Single swaps in a minibinder against a Microbacterium DUF402 protein

The target is a DUF402 domain-containing protein from Microbacterium, and the sequence used may cover only one domain of it. The site combines a valine-rich strand with neighbouring loops that present prolines, a histidine and a glutamate. All structures here are computed, as is every judgement of whether a swap strengthens, weakens or preserves binding; none is measured.

Target sequence: MPVEASERPPVGTKVEFRWRKWDGSTHWVHECVYLGSDEWGDWFGQRGGWRSDRPGRSVVVVEDNVMLLPPSGDHVLTMNARPHPTRVYIDIAWDARWSGGEPTGIDMDLDVVDQETRGVYIDDEDEWQEHRVLYGYPLDLVEKLEALTADLFAAVTAHEPPYDPATAAHWLARLVDSTGDPATAER

Starting design, an 89-residue minibinder: QYGFLVSDKDYTYVLYLDEDEEEFNGYLAIRDKKKKTEKVYFLNKSFEEKLGDLAEELKEIYEKLKKINDEEEIQKIFLERIKKVVKKL

A model of the two together, with the target as the first chain:
């Protein structure tokens, strides 16, 4: 299992980003495309109209977005194209990595969000507190992820790369180049 | 991040509401496929104050669609309902 994490498909390859909960149960699955890598990690993207599913819910993304899977495996960054009011959405994660030719991760509940009218905030703290008890998250992991959440809050607020608009613009352009003109795209 | 998107021959319609906000917050976009133009209505307190009946209708549409798991059914209902709203705009 760990050995396959070093290989990457060609840029433009369709993949599914598969989330799970701590107990291994299925969570969100995102239809996406691999965009390549940089010093921050592996990048993926979704075009407006592409699917995201979880048990009991089937939706689509409304705008283009790009996703970053860092080598740390402790968060996944999503940045949306305009006019979407959420600029940045960071899922706090665990063991997020390539596995079996697709990106995967454990959703650890906490989110860092930069939204047009609210600014930067931390989301789902109540769910985090519930699940840390329900699933029995190790205390050192809880401390690590809470510290990470605070660091990400600060980095997003400061527009530090890779959480800045310029990085988003770069990868959103790569998404368009890899998938075609949105004006002519059909689902 | 998620919402509803549907196309017919002439237009693409997008409805996004921020599910994490208690306040009415999102947008409705209408993209003209032939002219390659887009009209965006920001769904906020101002919209709600000026067009309260349409705001309630958009909320009702969103909540109905959210409960449906079949994408073909979602697209069919969304297209039918959103076109009626757009005529009132």
């Amino acid at each position: 299992m760990p050995v396959e994490a070093s290989e990457r498909p060609p840029v433009g390859t369709k993949v599914e980003f598969r989330w799970r909960k701590w107990d291994g149960s299925t969570h969100w699955v995102h239809e996406c495309v691999y965009l390549g890598s940089d010093e921050w990690g592996d990048w993926f993207g979704q075009r407006g109209g592409w699917r995201s599913d979880r048990p009991g819910r089937s939706v689509v993304v409304v705008e283009d977005n790009v996703m970053l899977l860092p080598p740390s495996g402790d968060h996944v960054l999503t940045m949306n194209a305009r006019p979407h009011p959420t600029r940045v959405y960071i899922d706090i994660a665990w063991d997020a990595r390539w596995s079996g030719g697709e990106p995967t991760g454990i959703d650890m509940d906490l989110d860092v969000v930069d939204q047009e009218t609210r600014g930067v905030y931390i989301d789902d703290e109540d769910e985090w507190q519930e699940h840390r008890v329900l699933y029995g998250y190790p205390l050192d992991l809880v401390e690590k992820l809470e510290a990470l959440t605070a660091d990400l809050f600060a980095a997003v607020t400061a527009h530090e790369p890779p959480y800045d608009p310029a990085t988003a613009a770069h990868w959103l352009a790569r998404l368009v180049d890899s998938t075609g003109d949105p004006a002519t795209a059909e689902r | 991040q998620y919402g509803f998107l549907v196309s017919d021959k002439d237009y693409t319609y997008v409805l996004y509401l921020d599910e994490d906000e208690e306040e009415f917050n999102g947008y409705l976009a209408i993209r003209d496929k032939k002219k390659k133009t887009e009209k965006v209505y920001f769904l906020n307190k101002s919209f709600e104050e000026k067009l309260g009946d349409l705001a309630e209708e958009l909320k009702e549409i969103y909540e109905k669609l959210k409960k449906i798991n079949d994408e073909e059914e979602i697209q069919k209902i969304f297209l039918e309902r959103i076109k009626k709203v757009v005529k009132k705009l």

In the starting model, the binder's first strand lies against the target strand that carries V59, V60 and V61. Its next three strands face the target loops holding V62 and E63, and P83, H84 and P85.

The first mutant is G3A, which I'd call a heavy loser for predicted binding. G3, in the binder's first strand, makes a backbone-to-backbone hydrogen bond with target V60. With alanine there, the binder cannot be placed reliably on the target. Glycine lets two backbones approach closely, so even a methyl group may be too much for this spot.

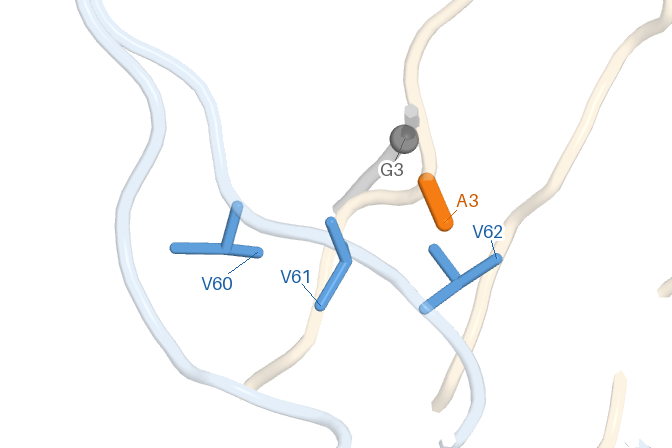
G3A laid onto the earlier design's pose near target V60, V61 and V62, with the old side chain gray, the new one orange and target residues blue, as in all close-ups. The close-ups each come from a single predicted structure, whose polar contacts are dashed; a bond that most other predictions lack is treated as absent in the text.

What the G3I mutant does to predicted binding, relative to the starting design, is reduce it sharply. The arrangement that bonded the glycine backbone to target V60 gives way to an uncertain placement. Isoleucine usually suits strands, which suggests that the difficulty is a lack of room.

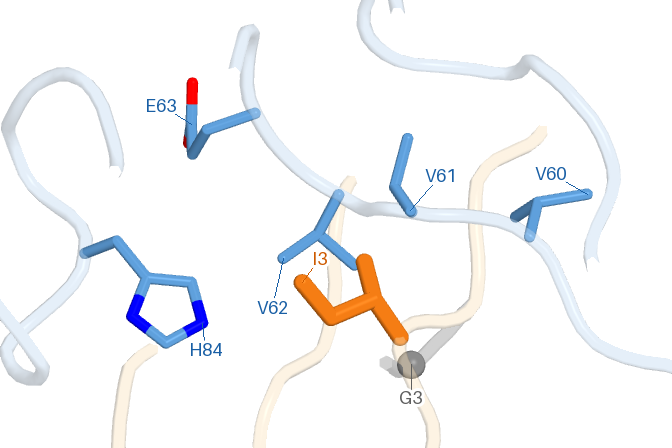
G3I laid onto the earlier design's pose, with target V60 to E63 and H84.

With D18G in place, computed binding is about the same as for the starting design. D18, in a binder loop, only grazes target Q115, and glycine has no lasting contact. Hydrogen bonds appear elsewhere, from the backbone of binder Q1 to target H84 and from binder E23 to target T117, without a net benefit. The aspartate seems to contribute little at this stage, and the swap is not kept.

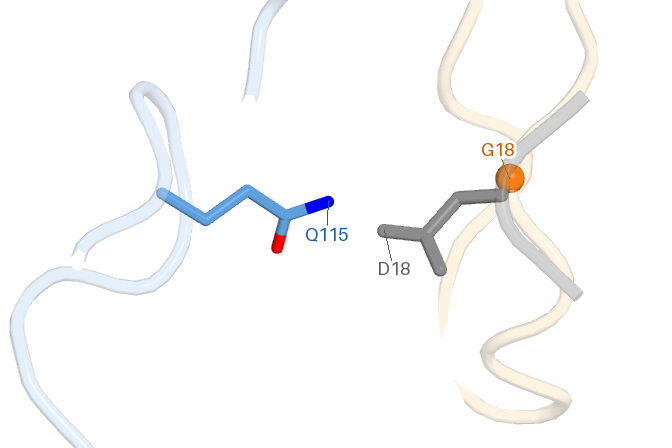
D18G, with target Q115.

If the binder is given Y16T, it is predicted to bind far worse than the starting design. Y16, in the binder's second strand, rests against target V62, H84 and P85, whereas the threonine mutant yields no dependable model of the complex. A short, partly polar side chain probably cannot cover the surface that the tyrosine ring does.

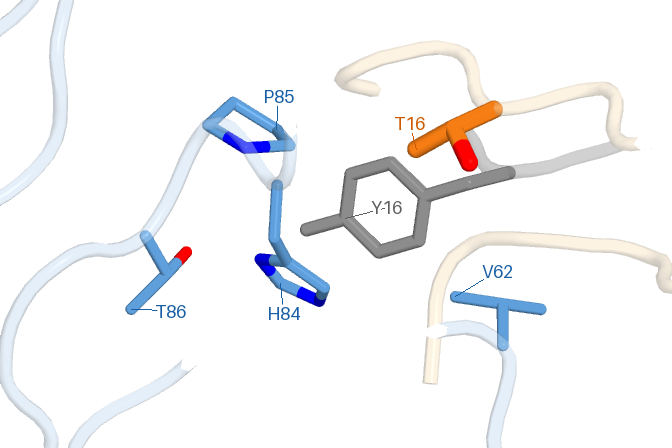
Y16T, with target V62, H84, P85 and T86.

I'd call G3M a loser by a wide margin in computed binding. Where glycine hydrogen-bonded to the backbone of target V60, methionine leaves the binder without a settled position. Its flexibility does not help, consistent with side-chain bulk being the obstacle.

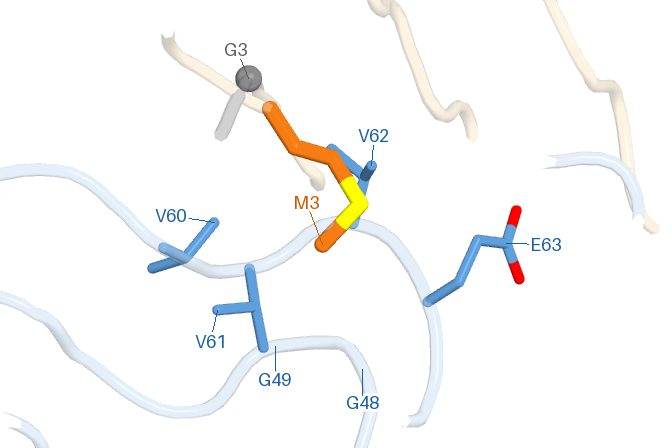
G3M laid onto the earlier design's pose, with target G48, G49 and V60 to E63.

The effect of Y27M, still relative to the starting design, is a large drop in predicted binding. Y27, in the binder's third strand, hydrogen-bonds to target E63 and lies against E63, P83, H84 and P85. The mutant has no trustworthy docked arrangement. Methionine is hydrophobic but lacks both the hydroxyl that suits a carboxylate and the flat ring that suits proline and histidine. This swap cannot tell which loss matters more.

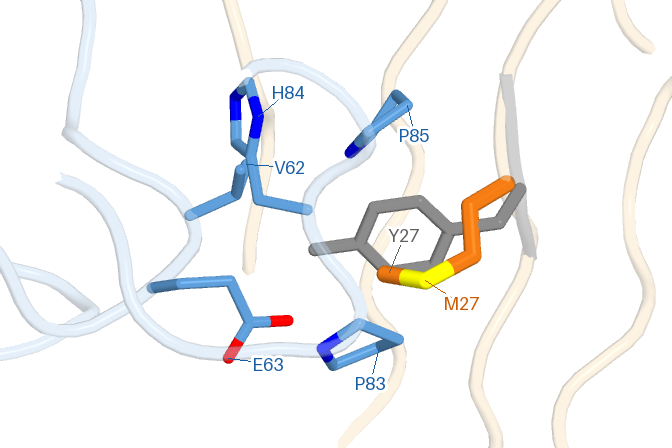
Y27M laid onto the earlier design's pose, with target V62, E63 and P83 to P85.

With Y2Q in place, modelled binding is stronger than for the starting design. Y2, in the binder's N-terminal loop, sits against target W28, H30, S52, V59 and V61, while glutamine merely brushes target R57. Elsewhere, binder L5 gains contact with target V62 as binder Y16 loses it. Binder D18 forms a hydrogen bond to target Q115, and binder K36 a salt bridge to target D181. One reading is that the tyrosine, for all its contacts, kept the rest of the binder from seating well. Y2Q is carried forward as the best design so far.

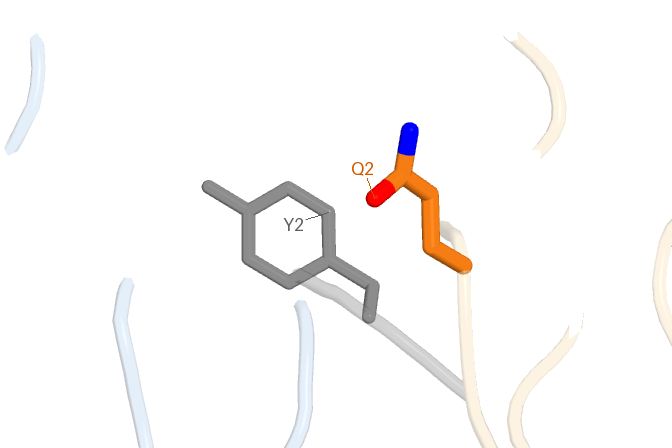
Y2Q, with the old binder laid onto the new pose and no target residue close enough to be drawn.

Given Y16F, the binder is expected to bind much as the best design so far does. Phenylalanine lies against target H84 and P85 just as tyrosine did, so the hydroxyl appears dispensable. The salt bridge between binder K36 and target D181 disappears at no evident cost, which argues against it as the main source of the previous gain. Y16 is retained.

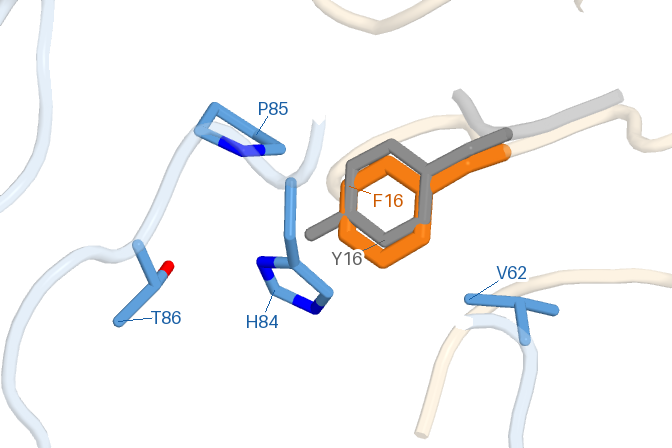
Y16F, with target V62, H84, P85 and T86.

I'd call R31K a winner for predicted binding over the best design so far. Position 31 is in the binder's third strand, and both arginine and lysine form a salt bridge from there to target E63. The contacts therefore do not explain the gain, although the slimmer lysine may fit more easily beside the glutamate. R31K joins Y2Q in the best design so far.

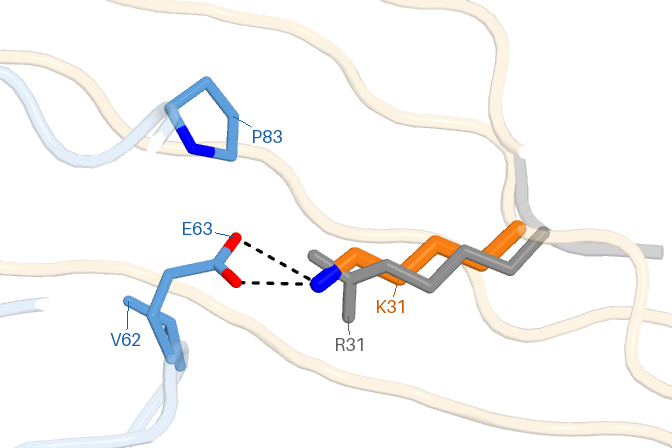
R31K, with target V62, E63 and P83.

What Y16L does to computed binding, relative to that design, is essentially nothing. Leucine preserves the tyrosine's contacts with target H84 and P85, and binder L5 and E71 both come to rest against target V60. An aromatic ring thus seems unnecessary at position 16, provided that the side chain offers enough nonpolar surface. The swap is not adopted.

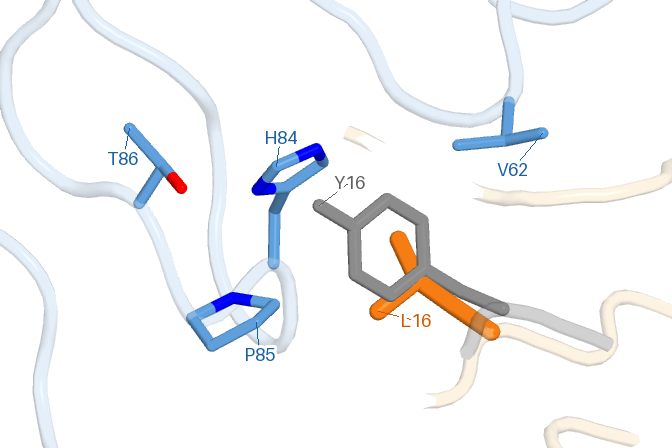
Y16L, with target V62, H84, P85 and T86.

With K31Q in place, predicted binding is far weaker than for the best design so far. The lysine's salt bridge to target E63 is lost, and glutamine finds no persistent partner on the target. Glutamine is polar and fairly long but uncharged. Since arginine and lysine both make the bridge, positive charge is probably what this position needs, and K31 stays.

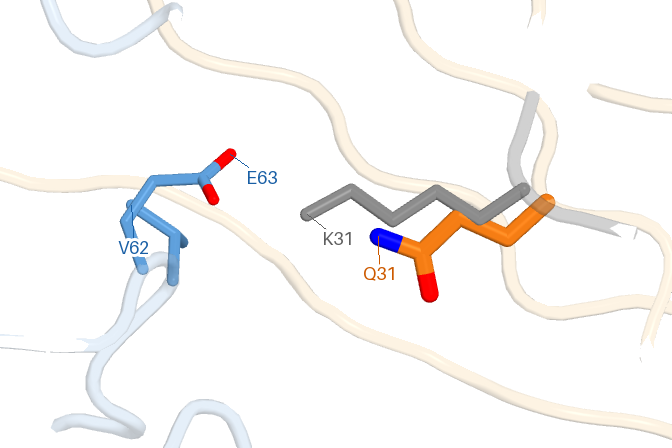
K31Q, with target V62 and E63.

If the binder is given Y16E, it is expected to bind much worse than the best design so far. Glutamate still touches target H84 and even hydrogen-bonds to it, but gives up the tyrosine's contact with P85. Binder L5 also parts from target G49, and binder F42 from target P83. The new hydrogen bond apparently cannot repay the lost packing and the cost of drawing a carboxylate out of water. Taken with the threonine, phenylalanine and leucine mutants, this points to a need for a sizeable, mostly nonpolar side chain.

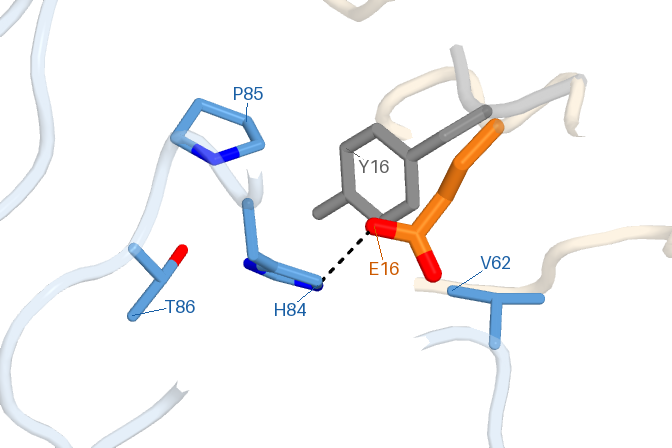
Y16E, with target V62, H84, P85 and T86.

I'd call G3Y a severe loser for modelled binding against the best design so far. In that design, binder G3 makes only glancing contact with target V60 and V62, yet replacing it with tyrosine leaves no credible bound arrangement. As with alanine, isoleucine and methionine, the likely cause is crowding, though a backbone shape that favors glycine could also contribute. A residue can matter greatly while touching very little.

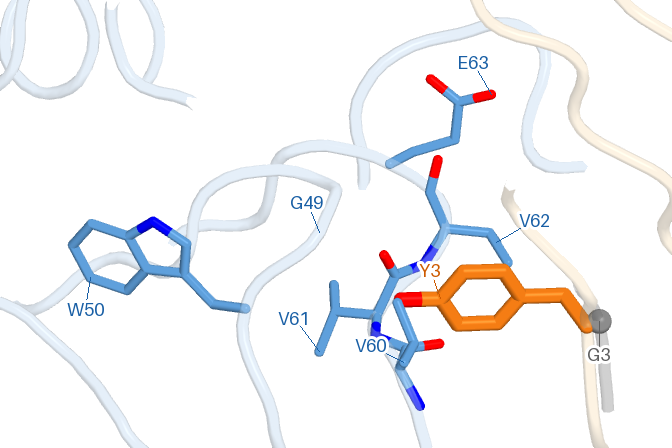
G3Y laid onto the earlier design's pose, with target G49, W50 and V60 to E63.

The effect of D32P, relative to the best design so far, is to improve predicted binding. Position 32 follows K31 in the binder's third strand, and neither aspartate nor proline keeps up any contact with the target. Binder L5 and E71 gain packing against target V60, but the same contacts arose with Y16L to no advantage, so they do not by themselves explain the result. Proline restricts the backbone and may help hold the neighbouring lysine or the sheet in a suitable shape. D32P is carried forward with Y2Q and R31K.

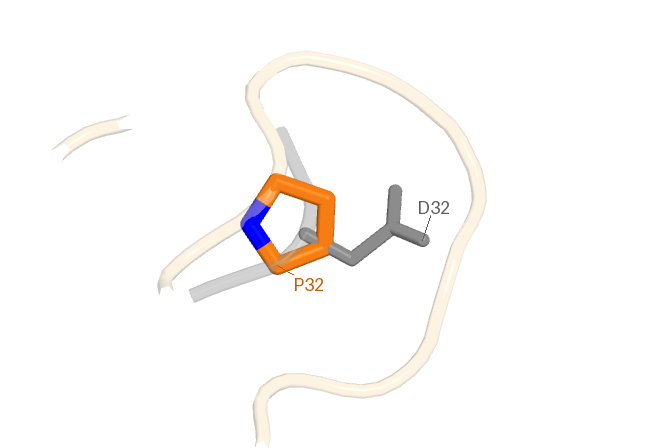
D32P, with no target residue close enough to be drawn.

With F42M in place, computed binding is about level with the best design so far. F42, in the binder's fourth strand, leans on target P83, whereas methionine makes no consistent contact. That interaction appears to add little, perhaps because binder Y27 and V40 also cover P83. The swap is not kept.

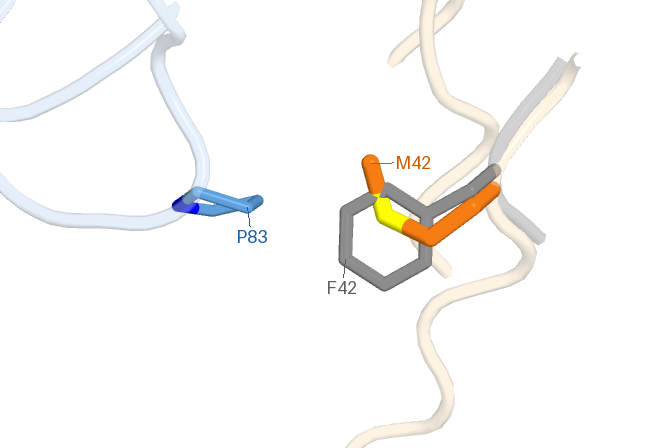
F42M, with target P83.

The best design overall carries Y2Q, R31K and D32P. It is predicted to bind far better than the starting design, and its interface is modelled with confidence.

Final design: QQGFLVSDKDYTYVLYLDEDEEEFNGYLAIKPKKKKTEKVYFLNKSFEEKLGDLAEELKEIYEKLKKINDEEEIQKIFLERIKKVVKKL

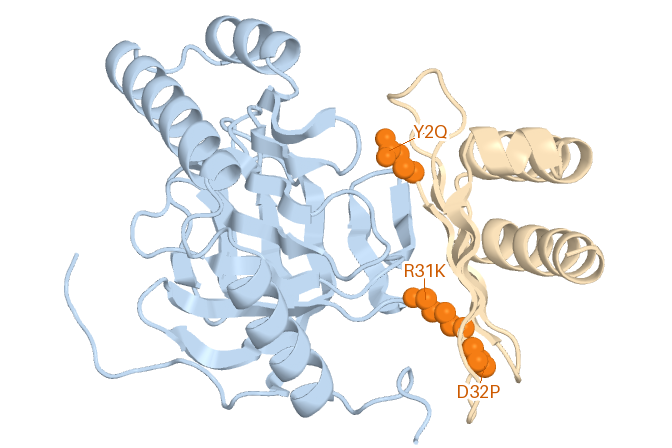
The whole final complex, with the target pale blue, the binder pale orange and the side chains that differ from the start as orange spheres.

The predictions favor a binder whose strands cover the target's nonpolar patches while supplying partners for target E63. Binder Y27 does both, hydrogen-bonding to E63 and lying against target P83, H84 and P85, and methionine is no substitute. Binder position 31 favors a positive charge to pair with E63, with lysine ahead of arginine. Position 16 favors a substantial hydrophobic side chain against target H84 and P85, with tyrosine, phenylalanine and leucine serving about equally. Around these, binder L5 covers target G48, G49, V60 and V62, while binder V14, V40, E71 and D18 meet target V62, P83, V60 and Q115, respectively. Of that surrounding group only D18 was swapped, with little effect, before its hydrogen bond had formed.

The predictions also favor glycine at binder position 3, glutamine over tyrosine at position 2 and proline over aspartate at position 32, although these preferred residues have little or no contact with the target. They argue against adding a side chain at position 3, placing a small polar or an acidic residue at position 16, giving up the tyrosine at position 27 or removing the charge at position 31.